Client: The target is Immunity protein 50 from Chitinophaga: MKIKDMITEIIRKYGHFSDALVLGFSFESNVYSSSGKGKIEVLINCMNSENDFEWEKVKLVFEEVMCFRLIENRNTSSVVVNAAMLNHDNGEIVFDFFPLMFNHKLVENPESDFVIRCKRLKYMVV

The starting nanobody, numbered sequentially along its chain, is: QVQLQESGGGLVQPGGSLRLSCAASGSDFSSYMMGWYRQDPGKGRELVALIVTVFDIYYAGSVKGRFTISRDNAKNTVYLEMSSLKPEDTAVYYCNARYKRGRPRTPKFWGQGTQVTVSS

Co-folded model of the target and the binder:
Amino acid sequence: MKIKDMITEIIRKYGHFSDALVLGFSFESNVYSSSGKGKIEVLINCMNSENDFEWEKVKLVFEEVMCFRLIENRNTSSVVVNAAMLNHDNGEIVFDFFPLMFNHKLVENPESDFVIRCKRLKYMVV
Amino acid sequence: QVQLQESGGGLVQPGGSLRLSCAASGSDFSSYMMGWYRQDPGKGRELVALIVTVFDIYYAGSVKGRFTISRDNAKNTVYLEMSSLKPEDTAVYYCNARYKRGRPRTPKFWGQGTQVTVSS
């Protein structure tokens, strides 16, 4: 599968994940894999633009995870997504659940409490 | 609940422009995703444009590049700016509101419609 095609499909269906709800997060260390990189799964309830904006549960699978942050602050919620940034550049995928807005464009937030950088991304409806 | 009233329809020549407005009454306007649908007689309503947030805006392929949806939360109003109008854009245009809550089958609210006719 072509990574650019997968990302285009995710964006086409789910956009910026407006008002989505993060239902689950798991990290699995992959010490036995050839890359040595871990895997993250995020379960997210979001609207599908190709199904009359009905809500569905989606499992995002991040493979060859290079780094990530997930910080749960008592004064903010990491459960509700206002808008997310998904970008693929220079062979790296960045999925930032708390991006910044600059010139009407979502950009990566250096201080994001929830961001994943990886080499591969796939999804499935559950 | 929300009540919706469309305005701005009318007769226009091909290539012309119109601006539709939809005034919403009731509380909690910012909690709705707002849209425009259109309907030919005897057919179902088709999505024309939908604004979930300023980041998630959707258009039917037939109107992309010609129509622009926007909203003004201070005025509880959603707009459809239509340009380069074609005879096939002739329809009754309906404003629609749905809550952005994460539940299936959220209620949909409709206006009474405004006629747009594109004819020489």

Consultant: All the structures and binding effects here are computed estimates that only experiments could confirm.

Client: What happens with L to K at position 50 and G to I at position 102 of the binder?

Consultant: L50 rests against target F53, while G102 only grazes target W55. Predicted binding is about the same, so neither change is kept. K50 still meets F53, and I102 lies against W55. Binder Y37 gains a hydrogen bond to target D52, and binder R98 reaches F53 and moves its salt bridge from D52 to target E54. The added contacts bring no evident net benefit.

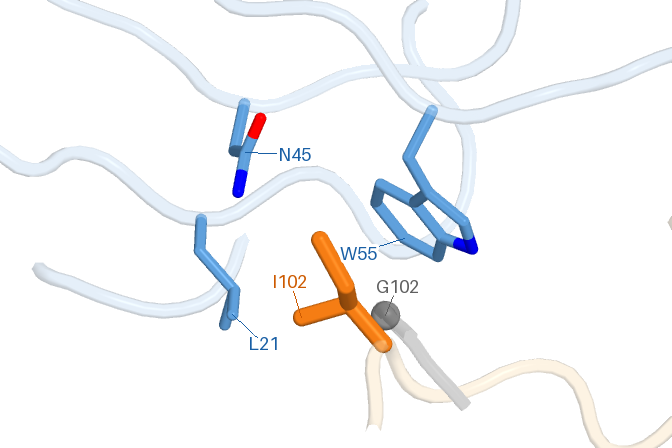
G to I at position 102 near target L21, N45 and W55, with the old residue gray, the new one orange and the target blue. Only one of the repeated predictions is pictured each time, with dashes for its possible hydrogen bonds; a bond that most other predictions lack is treated as absent in the text.

Client: And Y to D at position 58?

Consultant: Y58 lies against target S49 and F53. This variant is less likely to bind, by the model, and is dropped. It has no reliable bound arrangement; a short, negative side chain probably cannot cover the same surface.

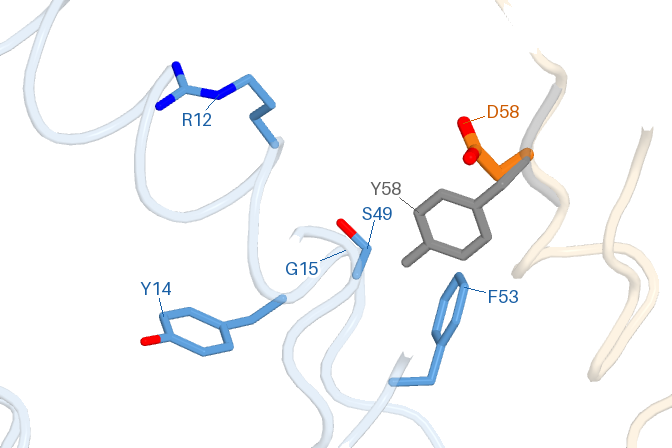
Y to D at position 58, overlaid on the earlier pose, near target S49 and F53.

Client: What about F to W at position 55?

Consultant: F55 touches target A83, M101 and L106, and its backbone hydrogen-bonds to target H16. The predicted effect is neutral, so F stays. Tryptophan keeps those contacts and also leans on H16, suggesting that this nonpolar patch accepts a larger ring without rewarding it.

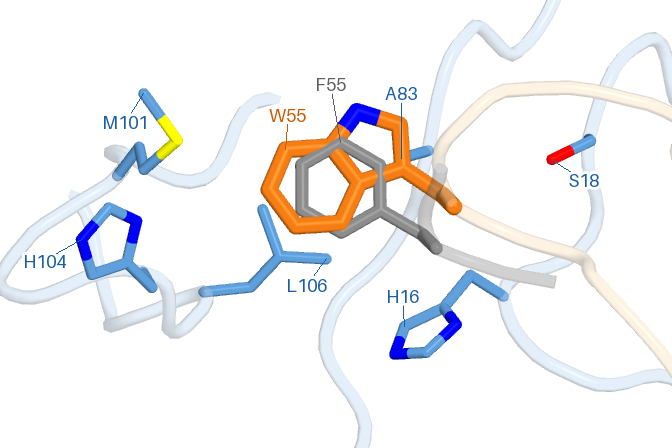
F to W at position 55, with target H16, A83, M101 and L106.

Client: How does L to V at position 50 fare?

Consultant: L50 contacts target F53. The change is a predicted gain, making this the best design so far. Valine touches the same residue, so the contacts don't explain it; perhaps a compact nonpolar group fits more easily beside the ring.

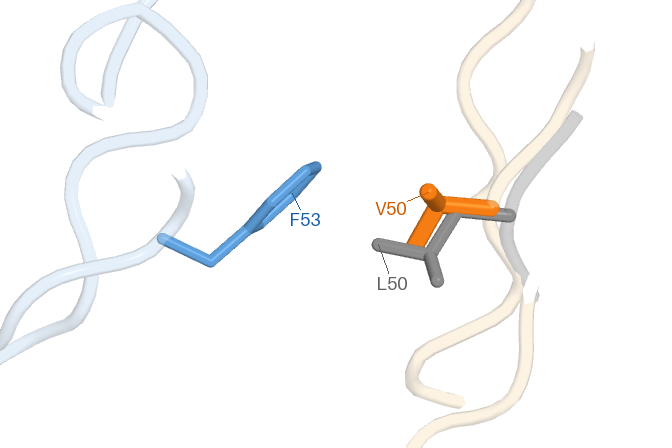
L to V at position 50, beside target F53.

Client: With V50 in place, what about Y to S at position 58 and R to Y at position 105?

Consultant: Y58 covers target S49 and F53, and the backbone of binder R105 hydrogen-bonds to target E54. The pair is predicted to destabilize the complex greatly and is discarded. The binder cannot be placed with confidence. Serine may be too short to replace the ring, but either change could be responsible.

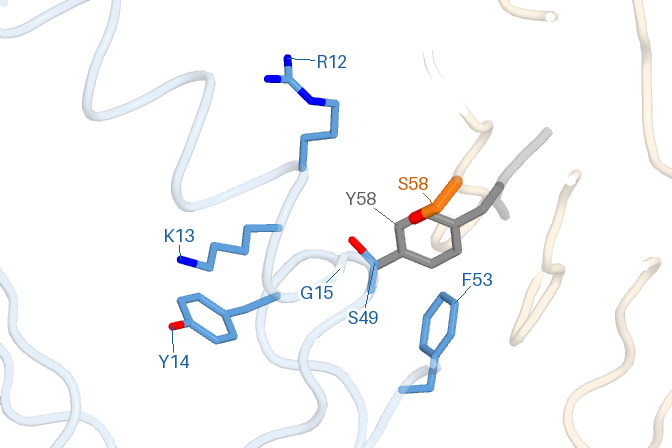
Y to S at position 58, near target Y14, S49 and F53.

Client: And F to Y at position 55 with D to Y at position 56?

Consultant: F55 touches target H16, A83, M101 and L106. D56 sits against target G15, H16 and S18, hydrogen-bonding to the latter two. The predicted effect is positive, and both tyrosines join the best design so far.

Y55 keeps the nonpolar patch, exchanging H16 for target N82. Y56 hydrogen-bonds to the target backbone at K13, M47 and S49, and nestles against Y14, G15, M47, S49 and F53. Elsewhere, binder Y58 loses its packing with S49, as does binder K100 with target D19. A ring that buries surface while its hydroxyl reaches backbone groups could explain the gain, though neither change is tested alone.

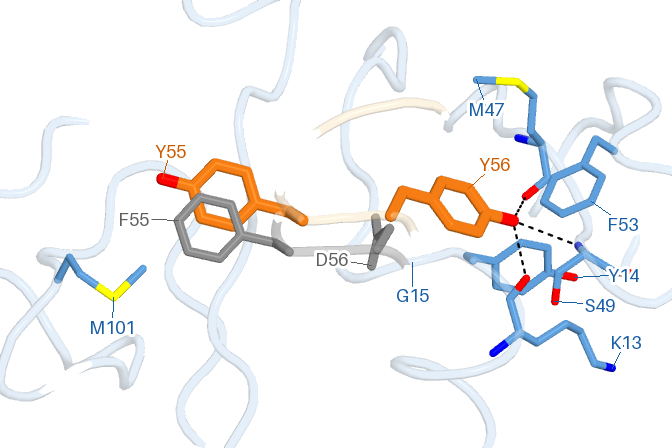
F to Y at position 55 and D to Y at position 56, with target K13, Y14, M47, S49, F53 and M101.

Client: What does Y to L at position 55 do?

Consultant: Y55 rests on target N82, A83, M101 and L106. Leucine brings a large predicted loss, so tyrosine stays. No dependable pose emerges, which suggests that being hydrophobic is not enough here.

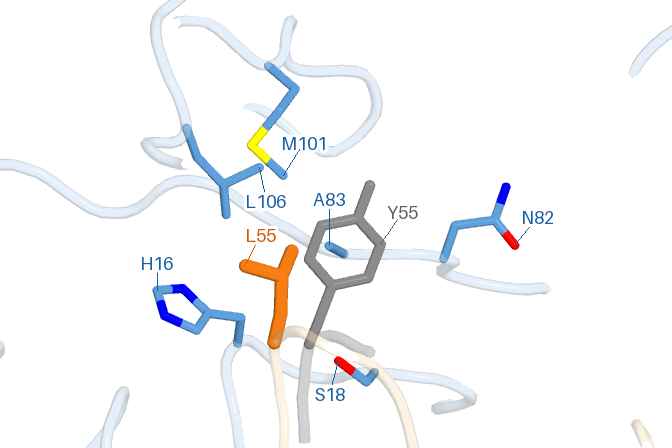
Y to L at position 55, near target N82, A83, M101 and L106.

Client: How about M to L at position 34 and T to S at position 53?

Consultant: M34 has no lasting target contact, while T53 hydrogen-bonds to target S18 and touches S18 and D19. By the model, this variant is less likely to bind, and it is set aside.

L34 also makes no steady contact, and S53 keeps the hydrogen bond but loses the packing. Binder M33 and Y37 gain contacts with target M47 and D52, respectively, but binder Y56 loses target Y14 and its bonds to K13 and M47. Threonine's methyl may help seat the loop, though the two changes cannot be separated.

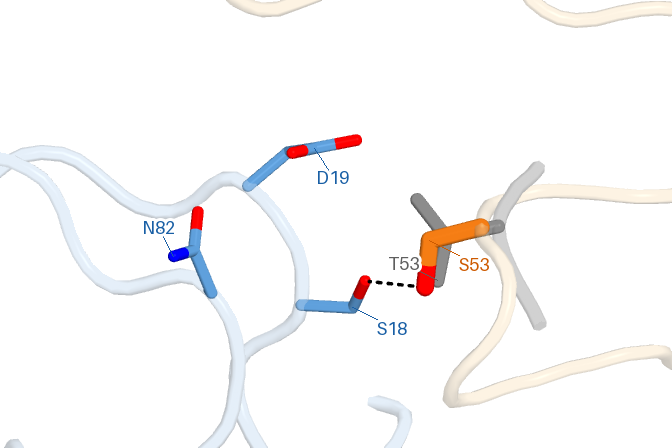
T to S at position 53, with target S18, D19 and N82.

Client: And P to H at position 104?

Consultant: P104 just brushes target E54. Predicted binding hardly moves, and proline is retained. Histidine finds no stable partner, so this side chain probably contributes little.

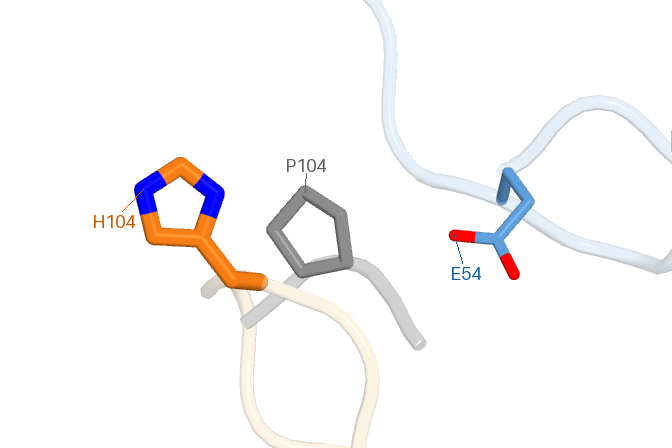
P to H at position 104, near target E54.

Client: What about K to R at position 108?

Consultant: K108 forms a salt bridge with target D52. The variant is about as likely to bind, by the model, so lysine stays. Arginine keeps the bridge, while binder R98 loses its packing against D52. Either positive group seems to serve.

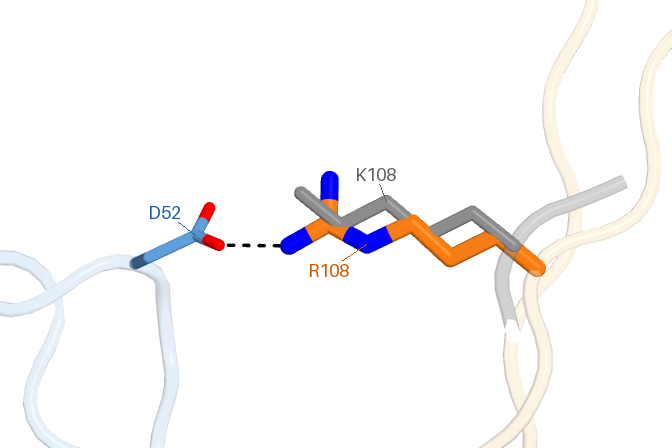
K to R at position 108, beside target D52.

Client: How does Y to I at position 55 turn out?

Consultant: Y55 spans target N82, A83, M101 and L106. The predicted effect is strongly negative, and the change is rejected. The bound position becomes uncertain; a branched side chain likely cannot reproduce the ring's flat face.

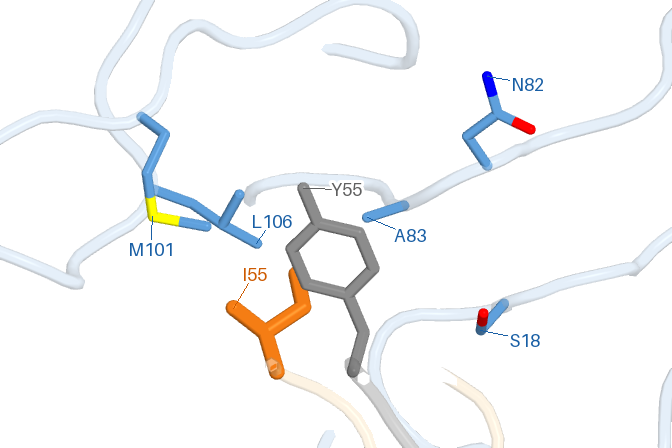
Y to I at position 55, with target N82, A83, M101 and L106.

Client: And Y to Q at position 55?

Consultant: Tyrosine covers that same largely nonpolar patch. Glutamine is predicted to destabilize the complex severely, so Y55 remains. There is no trustworthy pose to inspect, but a flexible polar amide is plausibly a poor partner for target M101 and L106.

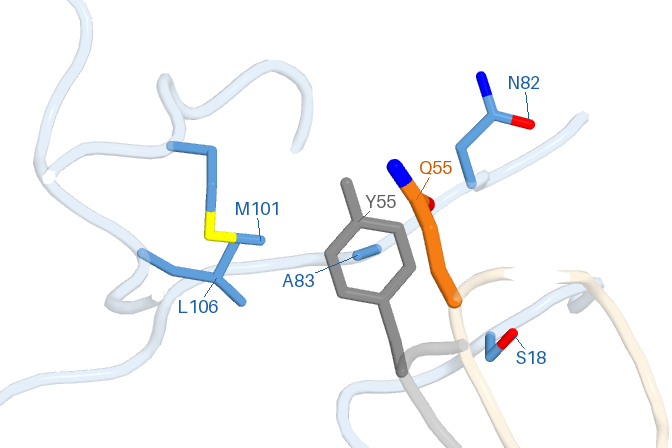
Y to Q at position 55, near target N82, A83, M101 and L106.

Client: What happens with Y to K at position 58?

Consultant: In the best design so far, Y58 touches only target F53. Lysine is predicted to stabilize the complex and is carried forward. It lies along target S49 and F53 and hydrogen-bonds to the S49 backbone. Its long carbon chain probably stands in for the ring while its amine reaches the carbonyl, a reach that aspartate and serine lack.

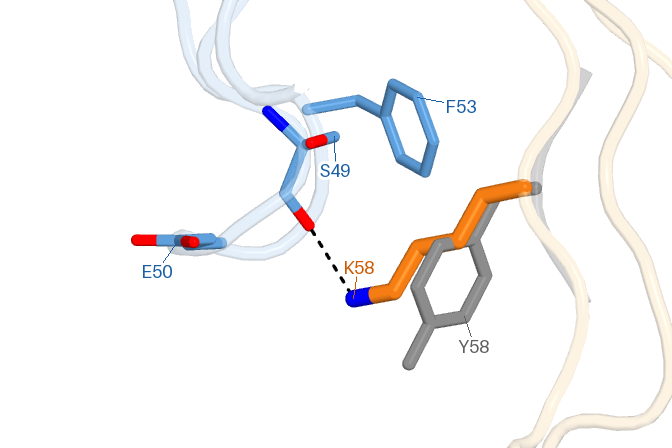
Y to K at position 58, with target S49, E50 and F53.

Client: And P to E at position 107?

Consultant: P107 has no consistent contact with the target. The result is a predicted gain, and this becomes the best design so far. E107 has no steady contact either, but its CDR3 neighbours shift. Binder R101 hydrogen-bonds to the backbone of target D19, and binder R105 to that of target F53 while touching E54. Binder K108 loses its bridge to target D52. Removing proline may let the loop settle differently, making the benefit indirect.

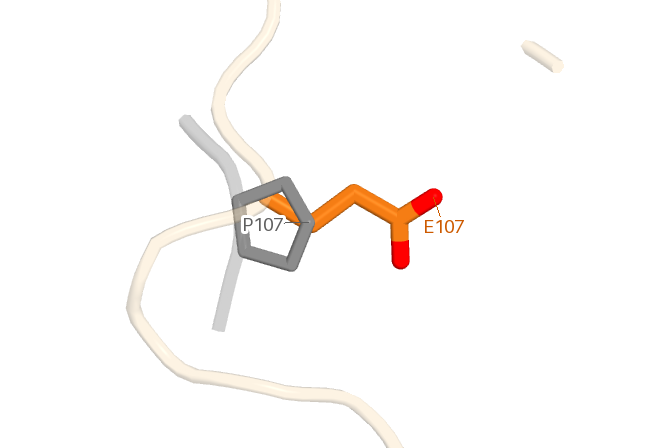
P to E at position 107, with no target residue close enough to draw.

Client: What about V to P at position 52?

Consultant: V52 sits against target F53. The model makes this variant far less likely to bind, so valine stays. Proline touches target M47 and F53, and binder T53 gains target D19, but binder Y55 loses target L106. Proline's constrained backbone and missing amide hydrogen may distort CDR2.

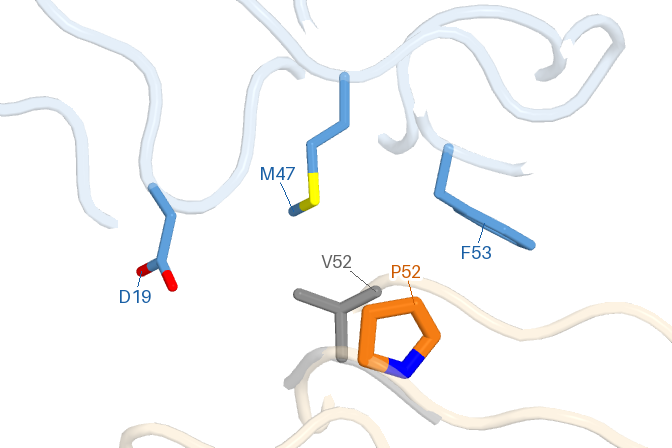
V to P at position 52, near target D19, M47 and F53.

Client: And Y to V at position 56?

Consultant: Y56 bonds to the target backbone at K13, M47 and S49 and also contacts Y14, G15 and F53. The predicted loss is large, and tyrosine is kept. No convincing pose is found, probably because valine has neither the reach nor the hydrogen-bonding group for this site.

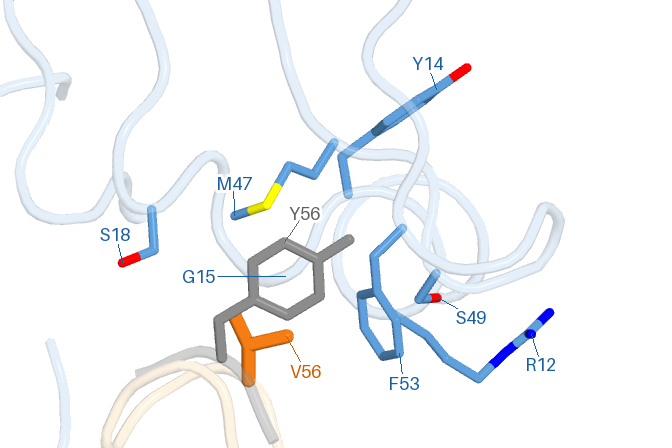
Y to V at position 56, with target Y14, G15, M47, S49 and F53.

Client: Which design is best overall?

Consultant: It carries L to V at position 50, F to Y at position 55, D to Y at position 56, Y to K at position 58 and P to E at position 107. By the model, it is far more likely to bind than the start, and its interface is confidently predicted.

Its sequence is: QVQLQESGGGLVQPGGSLRLSCAASGSDFSSYMMGWYRQDPGKGRELVAVIVTVYYIKYAGSVKGRFTISRDNAKNTVYLEMSSLKPEDTAVYYCNARYKRGRPRTEKFWGQGTQVTVSS

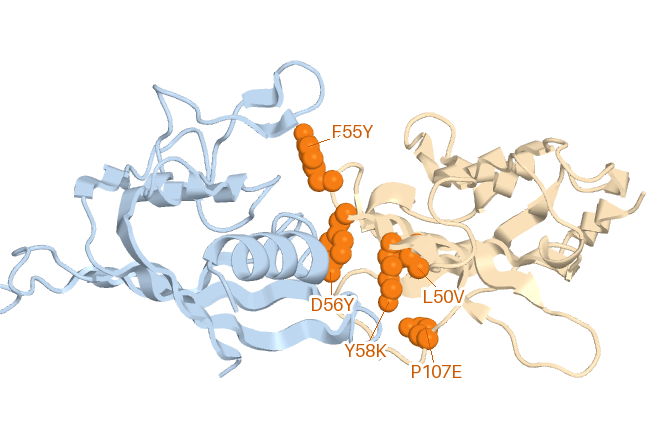
The final complex, with the target pale blue, the binder pale orange and side chains that differ from the start as orange spheres.

Client: So what does this target want from a binder?

Consultant: The predictions favor an interface built around CDR2. Binder position 55 suits an aromatic ring against target A83, M101 and L106, and position 56 a tyrosine that both packs and reaches the target backbone. Binder M33, V50 and V52 give target F53 nonpolar neighbours, lysine at 58 reaches target S49, and threonine at 53 meets target S18.

In CDR3, the favored design sets positive R98, K100 and R105 against target D52, D19 and E54, respectively, though none is changed alone. Binder R101 rests on target L21 and W55, and glutamate is preferred to proline at binder position 107.

The predictions argue against leucine, isoleucine or glutamine at binder position 55, valine at 56, proline at 52 and aspartate at 58, with less certain warnings about serine at 53 or 58.